A cysteine juts into the site on this target, an Rdx family protein, as the second of a pair separated by valine and proline. The binder is a nanobody, and both chains are numbered sequentially, without an antibody scheme. All structures and binding outcomes here come from computation, not experiment.

Target sequence: MARVEIEYCVPCGYRNRALQVAEGVLAGLETELDECRLTMGDHGVFVVRLDDEVVFDVSEDEFDVDAIVRTVRRAL

Starting nanobody: QVQLQESGGGLVQAGGSLRLSCVASGRISDDSVTVWFRQAPGKERKFVAAITEDYISYAESVKGRFTISRDNAKNTVHLQMNSLKPEDTAVYYCHSFDDPTSEQYWGKGTQVTVSS

A model of the two together, with the target as the first chain:
Amino acid sequence: MARVEIEYCVPCGYRNRALQVAEGVLAGLETELDECRLTMGDHGVFVVRLDDEVVFDVSEDEFDVDAIVRTVRRAL
Amino acid sequence: QVQLQESGGGLVQAGGSLRLSCVASGRISDDSVTVWFRQAPGKERKFVAAITEDYISYAESVKGRFTISRDNAKNTVHLQMNSLKPEDTAVYYCHSFDDPTSEQYWGKGTQVTVSS
């Protein structure tokens, strides 16, 4: 089973960026995934996970939706 | 290439005030999202305050003591910190997503130390 989670800090105003990631993931990979989930968080989080493995973290990575989608695809 | 620079940190006694500034080196749109974070030694980076086009938000631990504001003419976001406590001691970082470009920017941080 392949599940993508996008956890984002609501009070930080990261919603639009989380939606951009979700759109890119679905457009590229929806036929290969069982779930794409948005998780409302706080404390500055913006993390994308594939089956609980971090593939993007805003504190460590450059924000690039195409790169996130490619990373997820490679790990499937 | 846009860079963010924090300033205004320093050493202050408990109950005191500091005003932090986050200055962008180039043009950032009025509808960008700017967030202040802080990180104490050995701890995870934590949300402090955010300002967006539509709203302002604060962490519960700073609500009523800190005020975030934006001066778009100077590409600057401020964090006014009043009634400071030793637990506010941290490196303070600003972060911005520029909505039209989807670019993100981080500052290098400014140290705030609150003595008891």

That cysteine is the target's C12, with P11, G13 and Y14 around it. Each design makes changes to the incumbent, the best binder so far.

## Valine and serine

The binder's V35, in CDR1, touches target C12, and its S102, in CDR3, hydrogen-bonds to target Q20. How would you rate V35I/S102G? Harmful, the prediction says. No reliable binding arrangement emerges, and either change could be responsible.

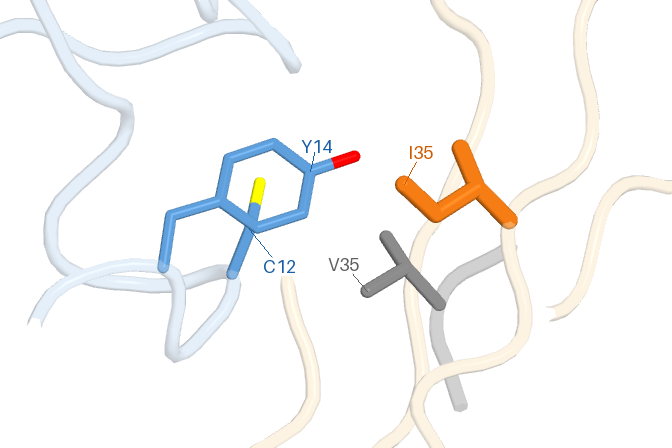
V35I beside target C12 and Y14, with the old side chain gray, the new one orange and the target's residues blue. Each close-up shows one of several predicted models, with close polar atoms joined by dashes; the discussion ignores those that don't recur across predictions.

## CDR1 and CDR2 together

Binder V33 rests on target G13, while S57, in CDR2, hydrogen-bonds to the target's P11 backbone. Should V33P/S57D go into affinity maturation? Yes, predicted binding rises sharply, and this becomes the incumbent. P33 still meets G13, and D57 touches P11 while hydrogen-bonding to the side chain and backbone of target H43. Those bonds may outweigh a lost salt bridge between binder D99 and target R17, though the changes share the credit.

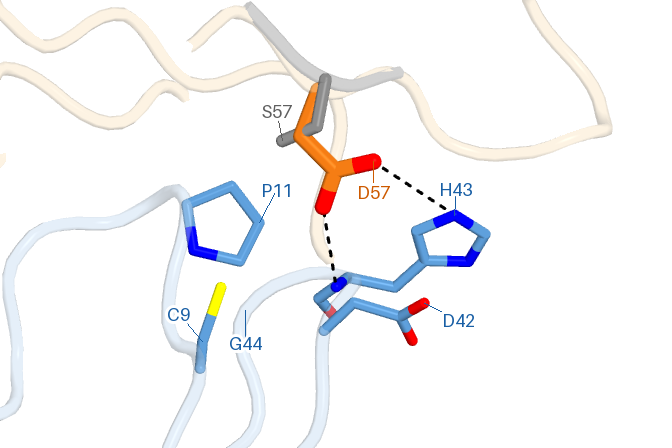
S57D near target P11 and H43, with the old binder laid onto the new pose.

## Facing glycine

Binder P33 lies against target G13. Would swapping in P33L improve our hit? No, it is a major predicted setback, with no dependable pose. Glycine lets a partner approach closely, and leucine is probably too long for the gap.

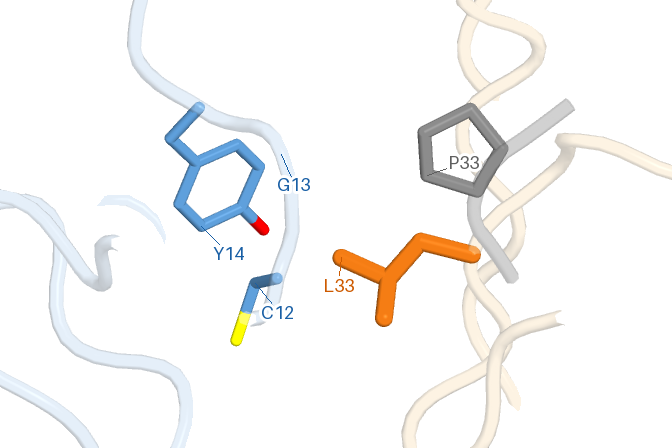
P33L beside target C12, G13 and Y14.

## The end of CDR3

Binder Q104 only grazes target R17, E62 and F63. Suppose someone swaps in Q104W: is that an upgrade? Yes, a predicted upgrade, and the new incumbent. Tryptophan spreads across target G13, Y14, R17 and F63, while binder F97 gives up Y14, R17 and F46. The broad ring probably covers this surface better.

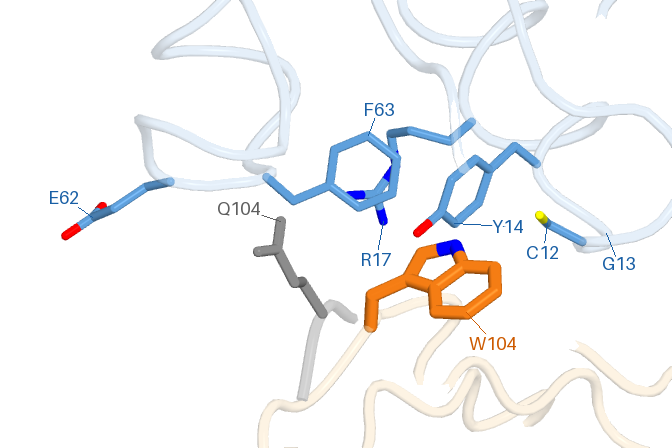
Q104W among target G13, Y14, R17 and F63.

## Proline and aspartate

Binder D57 hydrogen-bonds to target H43, and S102 now bonds to target R17 through its backbone. What is your verdict on D57P/S102D? Very harmful, by prediction, and the binder finds no convincing placement. Proline cannot reproduce aspartate's hydrogen bonds, though S102D may contribute too.

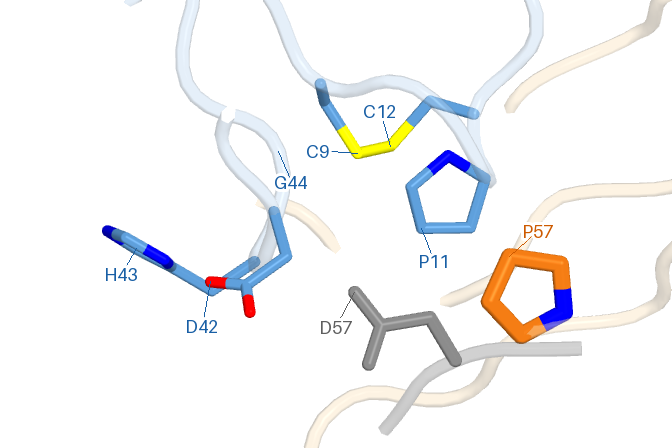
D57P near target P11, D42 and H43.

## Two small side chains

Binder A50, in CDR2, touches target C12, and S102 has its backbone bond to target R17. Does A50T/S102A belong in the maturation round? No, it is expected to undermine binding. T50 reaches P11 as well as C12, A102 only brushes R17 and Q20, and binder D57 loses part of its hold on target H43. Threonine may nudge CDR2 aside, but its effect is not isolated.

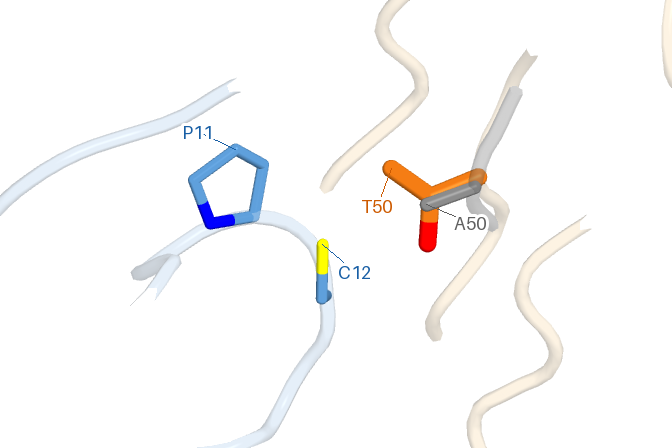
A50T beside target P11 and C12.

## Opposite histidine

Binder D57 touches target P11 and bonds to H43. Would D57H make a better hit than the incumbent? No, the predicted setback is large. The pose shifts, and H57 keeps no lasting contact. This lone change suggests that H43 needs the compact, negatively charged acceptor that aspartate supplies.

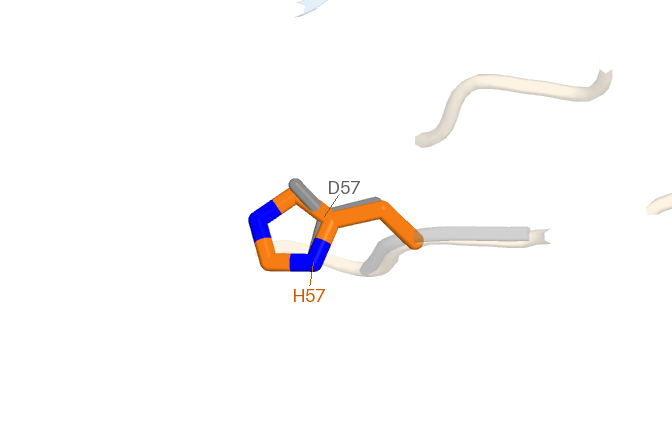
D57H, with the old binder laid onto the new pose and no target residue near enough to draw.

## The base of CDR3

Binder H95 hydrogen-bonds to target Y14 and lies against Y14 and F63. If we put in H95F, is that an upgrade? No, a steep predicted downgrade, without a trustworthy pose. Phenylalanine keeps a ring but has no nitrogen to bond with the tyrosine, which probably matters.

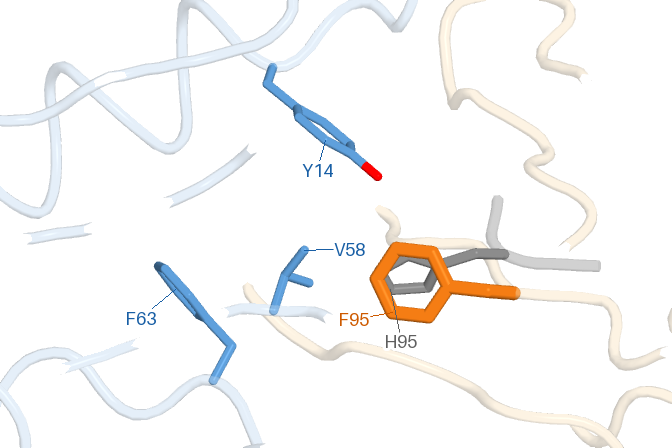
H95F near target Y14, V58 and F63.

## A tyrosine in CDR2

Binder Y55 leans on target V10 and P11. How do you rate Y55E? Beneficial, according to the prediction, and it becomes the incumbent. E55 retains only P11, so the contacts do not explain the gain.

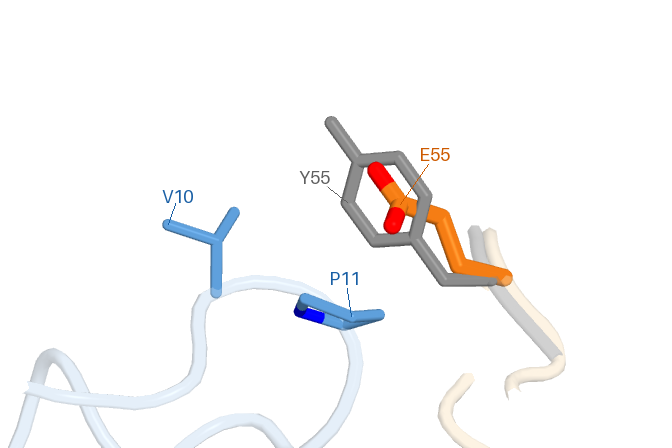
Y55E beside target V10 and P11.

## One aromatic for another

Binder W104 now covers target G13, Y14 and R17 and hydrogen-bonds to N16. Should W104Y go forward for maturation? No, modelled binding falls sharply. Y104 holds no stable contact. Tryptophan's larger ring and its NH donor seem to offer what neither tyrosine nor glutamine can.

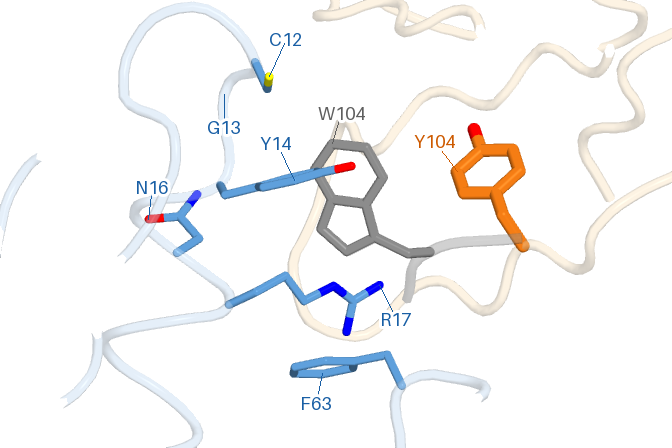
W104Y among target G13, Y14, N16 and R17.

## Methionine and glutamine

Binder V35 touches target C12 and Y14, and F97 touches target N16. Would trading the incumbent for V35M/F97Q improve matters? No, it is a predicted setback. M35 keeps both partners, but Q97 merely skims G13, and binder W104 loses G13. The missing phenyl ring may have supported the tryptophan, although methionine could also be at fault.

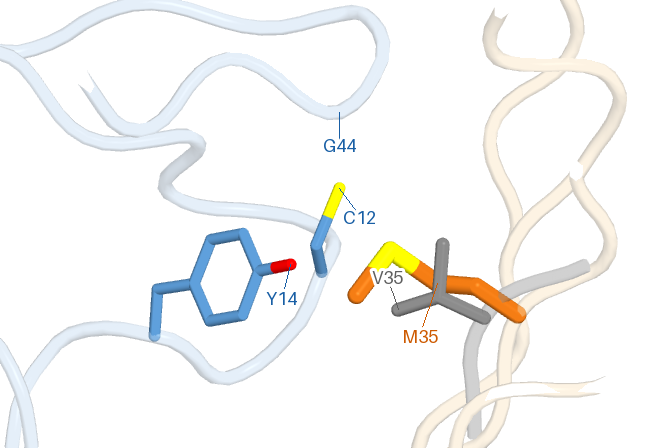
V35M near target C12, Y14 and G44.

## A glutamate in CDR3

Binder E103 has no lasting contact with the target. Suppose we try E103W: an upgrade? No, a computed downgrade. W103 reaches target F63, and binder H95 gains a hydrogen bond to target R17. These added contacts leave the loss unexplained.

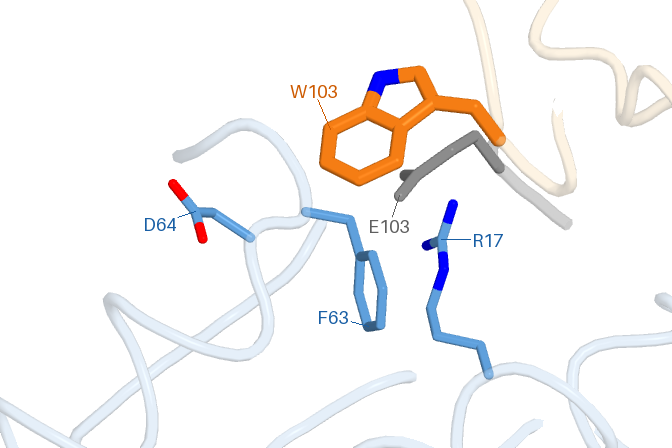
E103W near target R17, F63 and D64.

## Threonine and glycine

Binder V35 meets target C12 and Y14, while D57 bonds to target H43. Where would you place V35T/D57G? As strongly harmful, in the prediction. The pose shifts, T35 keeps only C12, G57 loses contact, and binder Y58 drops its backbone bond to H43. Losing aspartate is a likely cause, given D57H, but threonine may add to it.

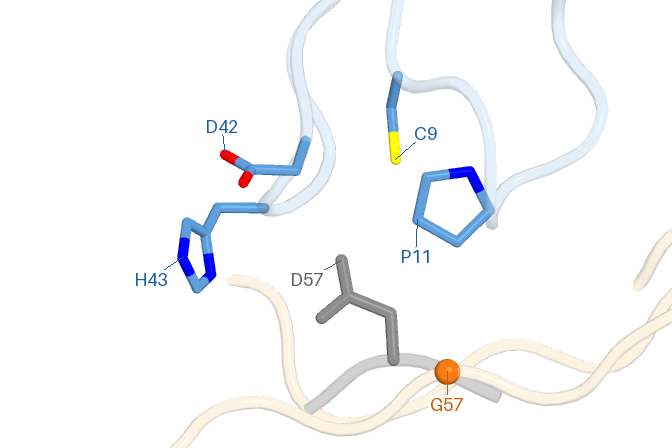
D57G near target P11, D42 and H43.

## Arginine and phenylalanine

Binder P33 sits on target G13, and the backbone of Y58 bonds to target H43. Does P33R/Y58F merit a place in maturation? No, predicted binding suffers badly. The binder adopts a different pose, with R33 touching C12 and bonding to the P11 backbone, and F58 out of steady contact. Arginine, like leucine, may be too long here, though Y58F is never tested alone.

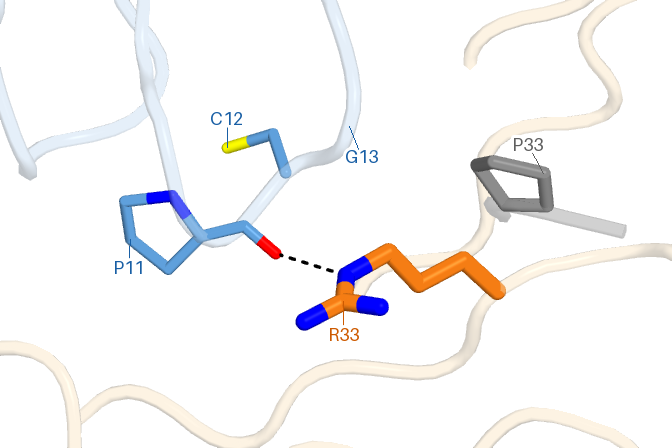
P33R beside target P11, C12 and G13.

## Against the cysteine

Binder A50 rests on target C12. Would A50L improve on the incumbent? No, it is a severe predicted setback, and no credible pose forms. Together with the threonine design, this suggests little room beyond a methyl group.

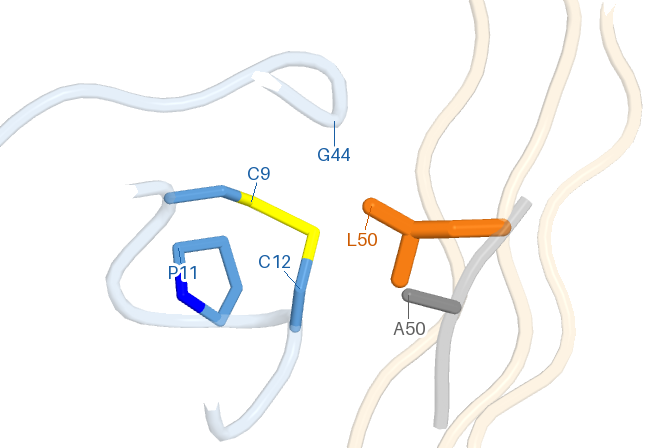
A50L near target C9, P11 and C12.

## Histidine and methionine

Binder H95 touches target Y14 and hydrogen-bonds to it. Imagine H95M in its place: is that an upgrade? No, a large predicted downgrade. M95 touches Y14 without the bond, while binder V35, F97 and W104 lose target C12, N16 and G13, respectively. As with phenylalanine, nonpolar contact appears unable to replace the hydrogen bond.

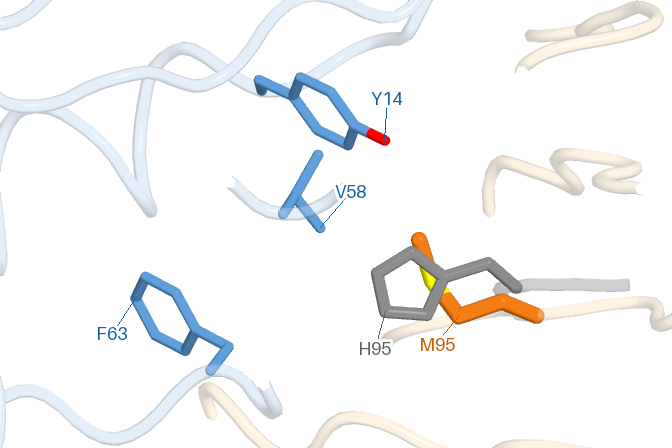
H95M near target Y14, V58 and F63.

## What this target wants

The best design carries V33P/Y55E/S57D/Q104W. It has a confidently modelled interface and is predicted to bind far better than the start.

Final nanobody: QVQLQESGGGLVQAGGSLRLSCVASGRISDDSPTVWFRQAPGKERKFVAAITEDEIDYAESVKGRFTISRDNAKNTVHLQMNSLKPEDTAVYYCHSFDDPTSEWYWGKGTQVTVSS

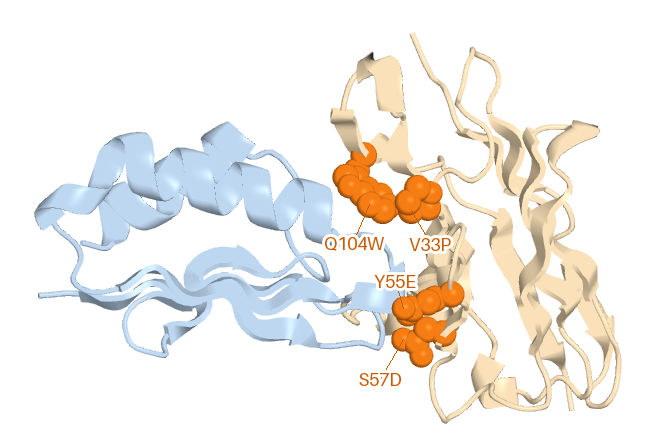
The whole final complex, with the target pale blue, the binder pale orange and side chains that differ from the start as orange spheres.

The predictions favor compact side chains around the target's C12 and G13: proline at binder position 33, valine at 35 and alanine at 50. The evidence is less direct at 35, which is never changed alone.

They also favor particular polar partners: binder D57 for target H43, and binder H95 for target Y14. Tryptophan at 104 covers target G13, Y14 and R17 and bonds to N16, while glutamate at 55 is preferred to tyrosine for reasons that remain unclear. The framework contributes too, with binder R45 bonding to the target's backbone at V58, S59 and D61, though it is never varied.

The predictions argue against long side chains at binder positions 33 and 50, nonpolar replacements at 95, giving up aspartate at 57, and tyrosine at 104. As E103W shows, an extra contact need not improve predicted binding.